Reading side-chain swaps in an antibody against an HxlR-type protein

The starting design is an antibody Fv whose heavy chain (HC) and light chain (LC) loops rest on a mostly helical surface of the target, an HTH hxlR-type domain-containing protein.

Target: MGKIKETSTHFENKKMLADECSEVYAAGIIGGQWSLVICSWLTNGKMRFGELKKAIPNITERMLTMQLRKLEKHRILTRTVYAEVPPRVEYELTEIGYELKPIITQLEQWGERHKNLDIK

Starting design: VH: QVQLVQSGAEVKKPGSSVKVSCKASGGTSRRVFVHWVRQAPGQGLEWMGGIIPAIGKADYNQRFKGRVTITADESTSTAYMELSSLRSEDTAVYYCARNKGRSLLMNILVYWGQGTLVTVSS VL: DIVMTQTPLSLSVTPGQPASISCRSSQSLQYSNGFAYLHWYLQKPGQSPQLLIYFVSNRASGVPDRFSGSGSGTDFTLKISRVEAEDVGVYYCMQNLRGTATFGQGTKLEIK

Computed backbone of the complex, before any changes:
């Protein structure tokens, strides 16, 4: 019985780190500026796609869609469609997603302190 | 340092409306929340609602939904609270308050306006 | 809606004596990691409210160290180790767990 060849070494190394390091696993879900800022806005309640796009300068519709799908896949948020004319679509953090609120708060506080270091 | 300056005291008749303004000076962050809190004579603080001026999204205390409209004009750094169908029970000092800014997650009422007395009497 | 209940509603204290104010919420104000969204405000006579304590136990800028906060879950306490005349006013707890705010009824502190 033959084996299917594994994917590239880069892909394997990425999976190994996430398996061994819980913080690397978490960064794969909420890492990057777009995921963090989307979650930050949603900690203040549900928002529509257009509201999120307006709140996040320079994000493209394609990028926002992609990030929202990733966060939904990982059950960080839910997408709800209300049958109205026109349809109303809202995004809201799940209970698991709301556990990120204090974590991102502390990351924001650390980031503010680090930005204010006199090392430029 | 952010300062919040509210419009002056008003005397209104029952059934009319009042619109109170709150102008911010200092600070330029789009990550601000403006809240409205009222205090009837001898009573405690009651949150009425708030707005995110950068996106125009307002949220309301259910007790005031239908009578309160909160808006903002980002170009003038001014938020507004309009209370309609006024009753004598709406006699209160109306405060605006705001977070420090640059923080979506620390939505804490740090800066407070001076308050606006609205008196509803026949 | 999260209901905030303060006890006592009124407190009369001899200068130099301690004071303690309780705040109870109708549901937990903290996430699983223990970080709680409970804050304290002081309104001195004739003034606007001012932030006193944020996130349970952090003193705001300029607040004396005789003020301390503690608690978790649904039960929170503000303590003044030695009450001074300048401490008179009404103390409010406030929660903002999900982006909307509610205040306790207030506790009026007076000097005997």
């Amino acid at each position: 019985m033959g084996k299917i060849k594994e994917t590239s070494t880069h892909f394997e190394n990425k999976k190994m780190l996430a398996d061994e390091c819980s913080e690397v696993y978490a960064a794969g879900i909420i890492g990057g500026q777009w995921s963090l800022v989307i979650c930050s806005w949603l900690t203040n309640g549900k928002m529509r796609f257009g509201e999120l796009k307006k709140a996040i300068p320079n994000i493209t519709e394609r990028m926002l869609t992609m990030q929202l799908r990733k966060l939904e896949k990982h059950r960080i948020l839910t997408r709800t469609v209300y049958a109205e004319v026109p349809p109303r679509v809202e995004y809201e953090l799940t209970e698991i997603g709301y556990e990120l609120k204090p974590i991102i708060t502390q990351l924001e506080q650390w980031g503010e302190r680090h930005k204010n270091l006199d090392i430029k | 340092q952010v300062q919040l300056v509210q419009s002056g005291a008003e005397v209104k008749k029952p059934g009319s409306s009042v619109k109170v303004s709150c102008k911010a000076s200092g600070g330029t962050s789009r990550r601000v929340f403006v809240h409205w809190v009222r205090q009837a004579p001898g009573q405690g603080l009651e949150w009425m609602g708030g707005i995110i001026p950068a996106i125009g999204k307002a949220d309301y205390n259910q007790r005031f939904k239908g009578r309160v409209t909160i808006t903002a004009d980002e170009s003038t750094s001014t938020a507004y609270m309009e209370l309609s169908s006024l009753r004598s029970e709406d006699t209160a000092v109306y405060y605006c308050a705001r977070n420090k800014g640059r923080s979506l997650l620390m939505n804490i009422l740090v800066y407070w306006g001076q308050g606006t007395l609205v008196t509803v009497s026949s | 809606d999260i209901v905030m209940t303060q006890t006592p509603l009124s407190l009369s204290v001899t200068p130099g004596q301690p004071a303690s104010i309780s705040c109870r919420s109708s549901q937990s104000l903290q996430y699983s990691n223990g970080f709680a969204y409970l804050h304290w405000y002081l309104q001195k006579p004739g003034q606007s409210p001012q932030l006193l304590i944020y996130f349970v136990s952090n003193r705001a800028s300029g607040v004396p160290d005789r003020f301390s906060g503690s608690g978790s879950g649904t039960d929170f306490t503000l303590k003044i180790s030695r009450v001074e005349a300048e401490d008179v006013g009404v103390y409010y707890c406030m929660q903002n767990l999900r982006g909307t705010a509610t205040f306790g009824q207030g506790t009026k502190l007076e000097i005997k």

All structures and binding effects here are computed, not measured. Numbering runs sequentially along each chain, and residues without an HC or LC prefix belong to the target.

HC loop 3 lies against Ser40, Trp41 and the helix carrying Thr105 and Glu108, while HC loop 2 reaches toward Glu51 and Ala55. LC loop 1 covers the area around Lys101 and Pro102. Each round alters the template, meaning the best design so far.

1. Does HC p.Phe33Ser make the binder stick better? No, predicted binding stays roughly where it was, so the template stands. Serine gives up the ring's contact with Asn44 in HC loop 1. Contacts come and go elsewhere, and the ring appears dispensable.

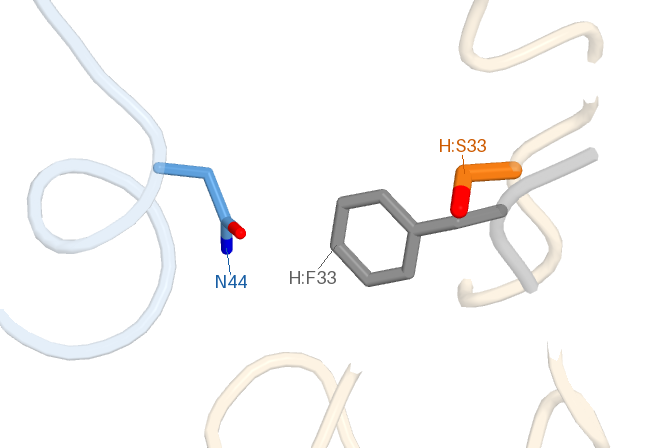
HC p.Phe33Ser beside Asn44, with the old side chain gray, the new one orange and the target blue. These views use one predicted model apiece and draw its polar contacts as dashes; the discussion ignores those that don't recur across predictions.

2. Is HC p.Ile55Trp/LC p.Tyr31Glu better, worse or a tie? A predicted tie, and neither swap is kept. Tryptophan trades Lys54 and Ala55 for the stretch from Asn44 to Met47. Glutamate only grazes Lys101 and Pro102, where tyrosine lay snugly. A new salt bridge from HC Arg102 to Glu112 may offset the losses.

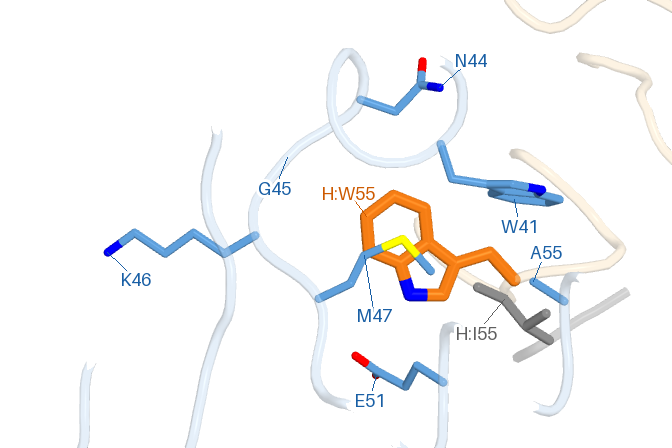
HC p.Ile55Trp with Asn44 through Met47, Glu51 and Ala55.

3. What verdict would you give HC p.Phe33Gln/LC p.Phe35Tyr? Neutral; computed binding is flat and the template stays. Glutamine scarcely reaches Asn44. Tyrosine keeps the ring against Pro102 and Thr105, adds Gln106 and hydrogen-bonds to Gln109, with no net benefit for the pair.

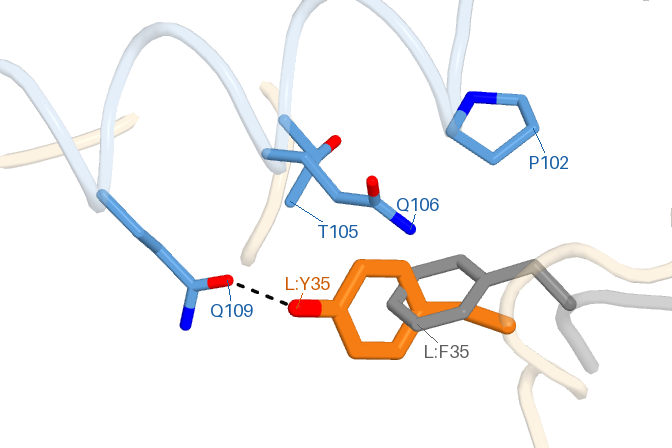
LC p.Phe35Tyr with Pro102, Thr105, Gln106 and Gln109.

4. Would LC p.Ser32Thr/LC p.Gly99Leu tighten binding? No, the prediction hardly moves, and both are dropped. LC position 32 brushes Glu99 either way, and LC position 99 exchanges a glancing contact with Lys101 for one with Asn44. Both seem peripheral.

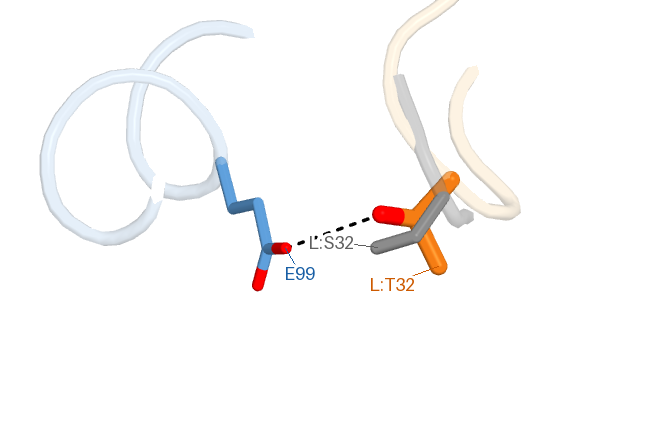
LC p.Ser32Thr near Glu99.

5. Better, worse or tied: where does HC p.Lys57Phe/LC p.Tyr31Ile fall? Worse, by prediction, so the template holds. The lysine hydrogen-bonded to the Lys46 backbone and touched Met47 and Glu51, while the tyrosine covered Tyr98, Glu99, Lys101 and Pro102. The variant cannot be placed reliably, so its contacts offer no explanation.

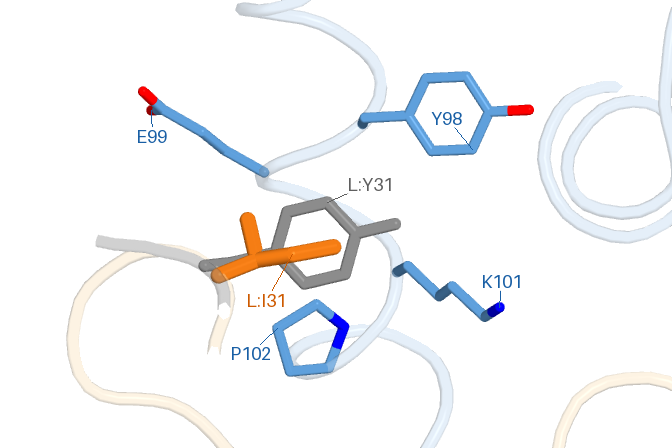
LC p.Tyr31Ile with Tyr98, Glu99, Lys101 and Pro102.

6. How would you judge HC p.Phe33Ile/LC p.Arg98Gln? Favourable; predicted binding goes up, and this becomes the template. Isoleucine loosens the contact with Asn44. In LC loop 3, glutamine loses arginine's salt bridge to Glu95 and its contact with Tyr98, merely skimming Lys101. These losses do not explain the gain.

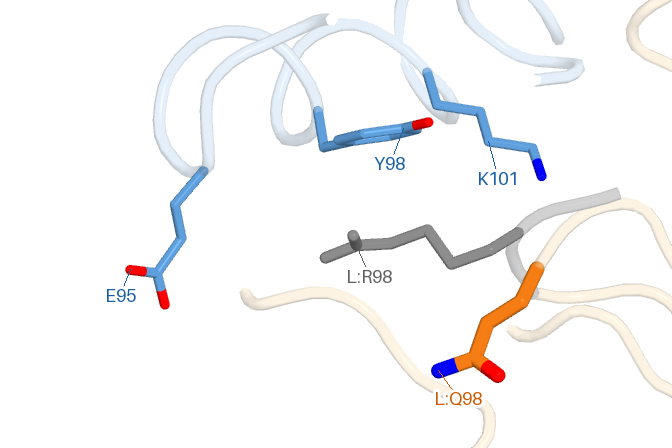
LC p.Arg98Gln with Glu95, Tyr98 and Lys101.

7. Does HC p.Leu104Lys improve the grip? No, it makes modelled binding worse, and leucine stays. Leucine rested on Trp41, whereas lysine lies against Glu108, and neighbouring HC Leu105 loses Thr105 and Glu108. The indole probably favors a nonpolar partner over a charged one.

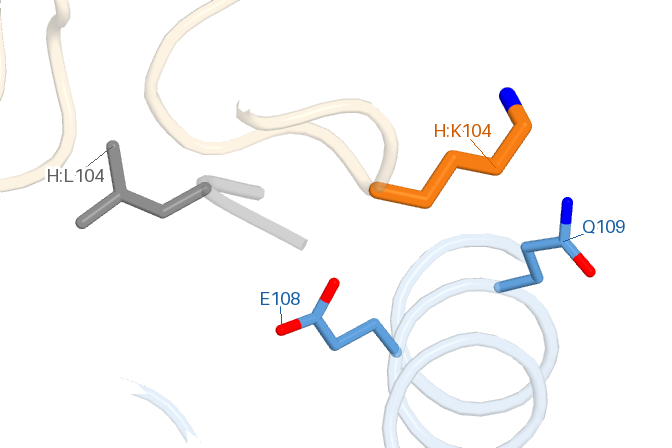
HC p.Leu104Lys with Glu108 and Gln109, the old binder laid onto the new pose.

8. Would you tag HC p.Leu105Thr better, worse or a tie? Better in the prediction, and it joins the template. Threonine retains leucine's contacts with Ser40, Thr43, Ile104 and Glu108, and adds hydrogen bonds to the target's Thr105 and Glu108, although HC Ser103 loses its bond to Glu108. A small side chain with a hydroxyl seems to suit this partly polar pocket.

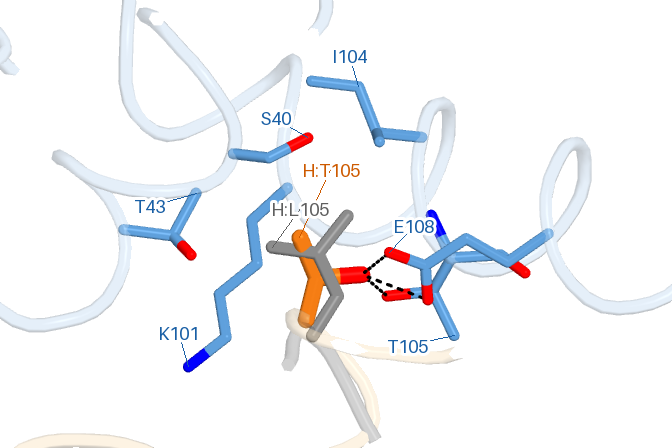
HC p.Leu105Thr among target Ser40, Thr43, Ile104, Thr105 and Glu108.

9. What is your verdict on HC p.Ile55Tyr? Unfavourable; predicted binding falls sharply, and the swap is rejected. The ring leaves Lys54 and Ala55 for Trp41, Met47 and the Lys46 backbone, while HC Lys57 loses its bonds to Lys46 and Glu51. That rearrangement may be costly, but bulk alone is an incomplete explanation, since tryptophan was tolerated in round 2's pair.

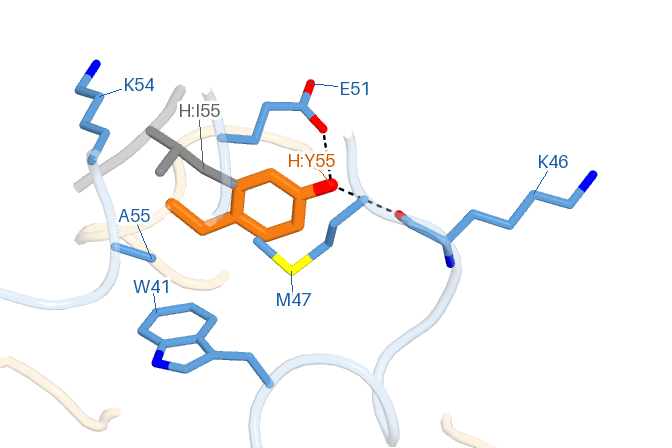
HC p.Ile55Tyr with Trp41, Lys46, Met47, Glu51, Lys54 and Ala55.

10. Does HC p.Ile55Val/LC p.Leu97Ile help the binder stick? Yes, it improves computed binding, and both swaps enter the template. The shorter valine keeps Glu51 and Ala55 but releases Lys54. LC position 97 holds Lys101 through its backbone as before. LC Gln98 gains Tyr98, while HC Lys57 loses the same bonds as in round 9, so their loss alone is unlikely to explain that drop. Neither swap can claim the credit here.

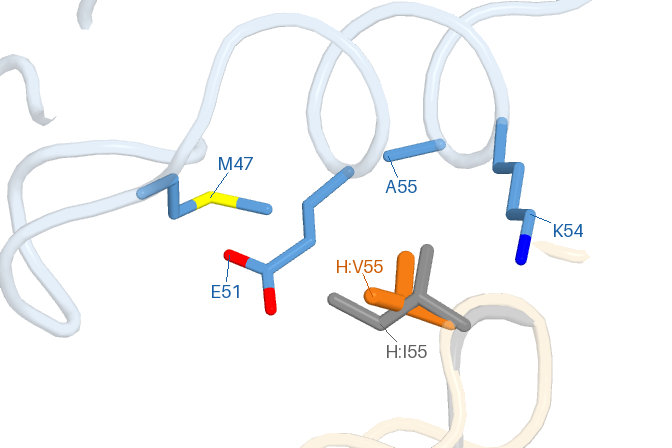
HC p.Ile55Val with Met47, Glu51, Lys54 and Ala55.

11. Is HC p.Arg31Met/HC p.Ser103Arg better, worse or level? Worse, as modelled, leaving the template unchanged. Methionine still touches Trp41 but cannot keep the salt bridge to Glu108. The new arginine pairs with Glu112, which serine scarcely reached. The lost bridge may matter more than the new one.

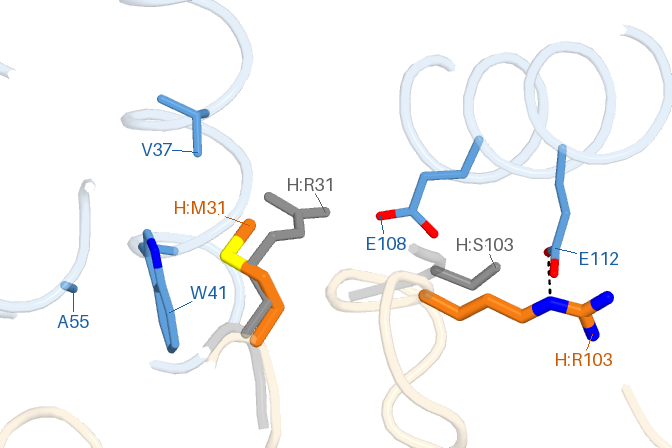
HC p.Arg31Met/HC p.Ser103Arg with Trp41, Glu108 and Glu112.

12. How would you rate LC p.Tyr37Thr? Unfavourable; predicted binding goes down, so tyrosine stays. It lies against Lys101 and Pro102 and hydrogen-bonds to the Lys101 backbone and target Thr105. Threonine only brushes Lys101, apparently too short to span the gap.

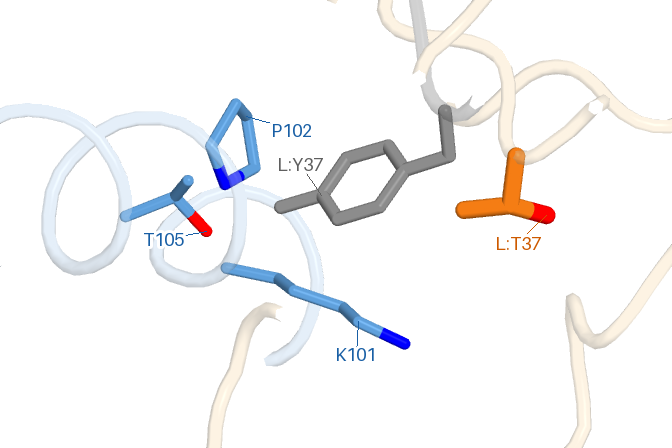
LC p.Tyr37Thr facing target Lys101, Pro102 and Thr105.

13. Will HC p.Ile52Leu/HC p.Leu104Tyr strengthen binding? No, it is predicted to make it far worse, and the pair is discarded. Both positions still touch Trp41, but tyrosine loses leucine's contact with Ser40 and its backbone hydrogen bond to Glu108. The ring may fit poorly here, though its effect is not isolated.

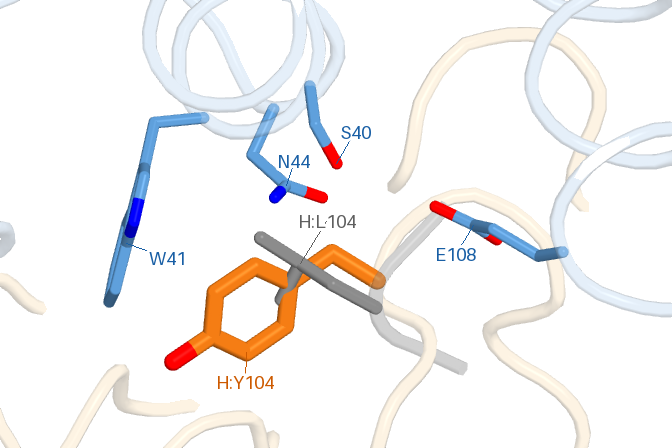
HC p.Leu104Tyr with Ser40, Trp41, Asn44 and Glu108.

14. Which tag fits HC p.Ser103Asp/LC p.Tyr31Trp: better, worse or tie? Far worse, by prediction, and neither is kept. No dependable pose emerges. Aspartate might repel Glu108 and Glu112, which serine bordered, and tryptophan might crowd tyrosine's place on Lys101 and Pro102, but both ideas are conjecture.

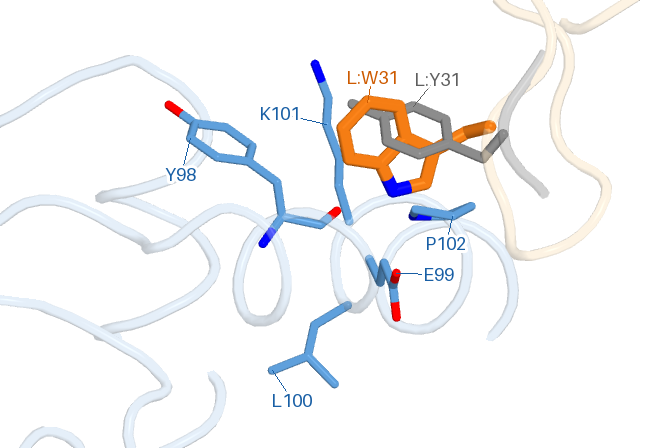
LC p.Tyr31Trp with Tyr98 through Pro102, the variant laid onto the template's pose.

15. What verdict suits HC p.Lys57Gln/LC p.Tyr37Thr? Unfavourable; computed binding drops steeply, and the template remains. Glutamine bonds to the Lys46 backbone, which lysine now only grazes, but threonine makes no lasting target contact. Round 12 suggests that removing tyrosine accounts for part of the fall.

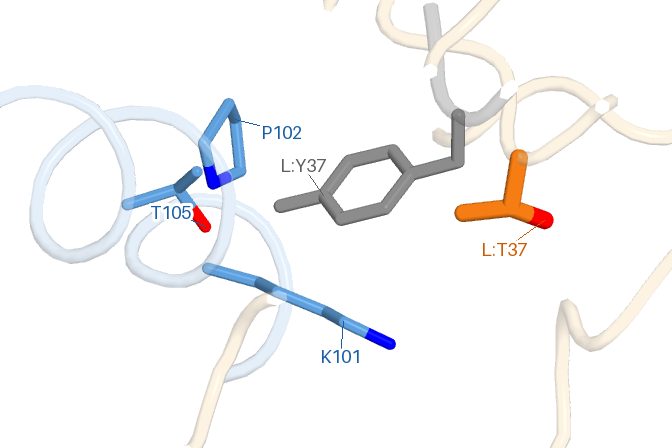
LC p.Tyr37Thr with target Lys101, Pro102 and Thr105.

16. Does HC p.Val55Ile/LC p.Tyr37Asp give a firmer hold? No, binding is expected to weaken, so both are set aside. Isoleucine regains Lys54, and aspartate forms a salt bridge with Lys101. That charge pair probably cannot replace tyrosine's packing and hydrogen bonds, though undoing the valine may also contribute.

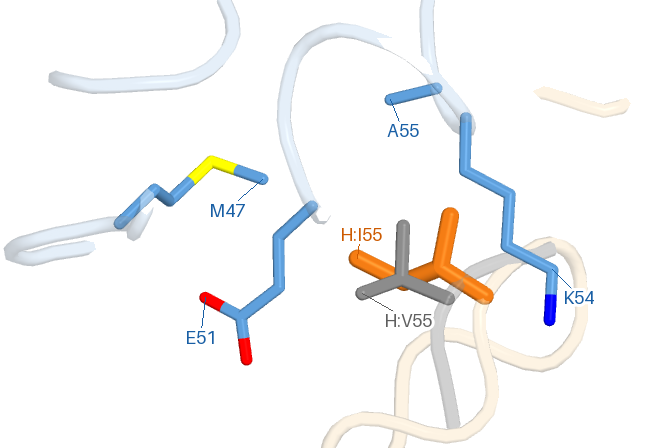
HC p.Val55Ile with Met47, Glu51, Lys54 and Ala55.

17. Would you call HC p.Thr105Pro/LC p.Phe55Leu better, worse or a tie? Far worse in the prediction, so the template stands. Proline, lacking both a hydroxyl and a backbone NH, loses threonine's hydrogen bonds and touches only target Thr105. HC Leu104 also leaves Ser40 and Trp41. In LC loop 2, leucine gives up most of the ring's contact with target Thr105 and Gln109. Either swap could contribute.

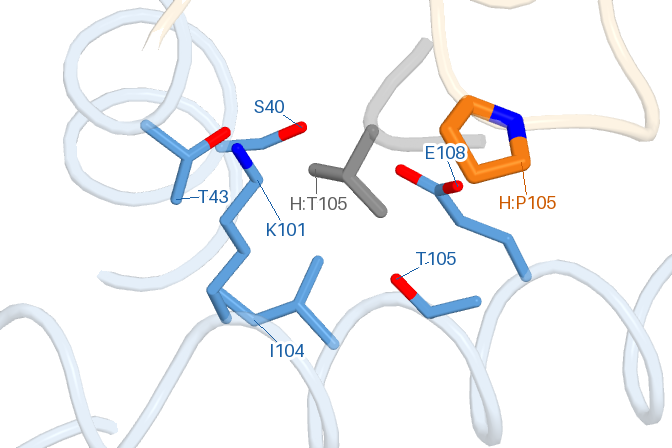
HC p.Thr105Pro among target Ser40, Thr43, Ile104, Thr105 and Glu108.

The best design overall is the template from round 10, predicted to bind far better than the start, with moderate confidence in its modelled interface. It carries HC p.Phe33Ile/HC p.Ile55Val/HC p.Leu105Thr/LC p.Leu97Ile/LC p.Arg98Gln.

Final design: VH: QVQLVQSGAEVKKPGSSVKVSCKASGGTSRRVIVHWVRQAPGQGLEWMGGIIPAVGKADYNQRFKGRVTITADESTSTAYMELSSLRSEDTAVYYCARNKGRSLTMNILVYWGQGTLVTVSS VL: DIVMTQTPLSLSVTPGQPASISCRSSQSLQYSNGFAYLHWYLQKPGQSPQLLIYFVSNRASGVPDRFSGSGSGTDFTLKISRVEAEDVGVYYCMQNIQGTATFGQGTKLEIK

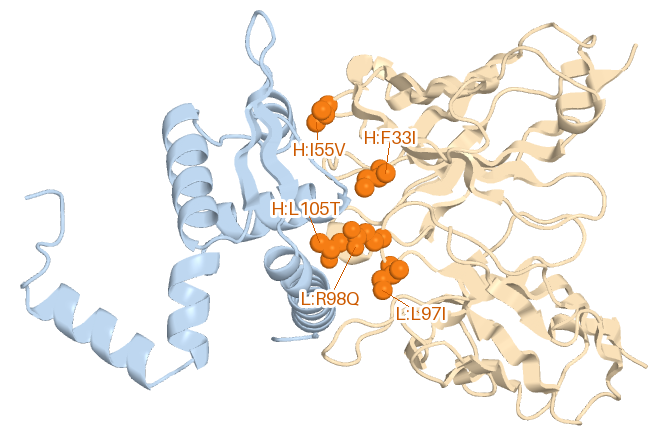
The final complex, with the target pale blue, the binder pale orange and side chains that differ from the start as orange spheres.

So what does this target want? At the centre, the predictions favor an aliphatic HC Leu104 against Trp41, a small, hydrogen-bonding HC Thr105 beside target Thr105 and Glu108, and the ring and hydroxyl of LC Tyr37 reaching Lys101 and target Thr105. Single swaps support each of these.

Paired swaps point more tentatively to a positive HC Arg31 near Glu108, a compact HC Val55 together with LC Ile97, and HC Ile33 together with LC Gln98. The predictions disfavor lysine at HC 104, tyrosine at HC 55 and short side chains at LC 37. With less certainty, they also disfavor tyrosine at HC 104, proline at HC 105 and charged residues at HC 103. Preserving the central packing and hydrogen bonds appears to matter more than adding contacts at the edge.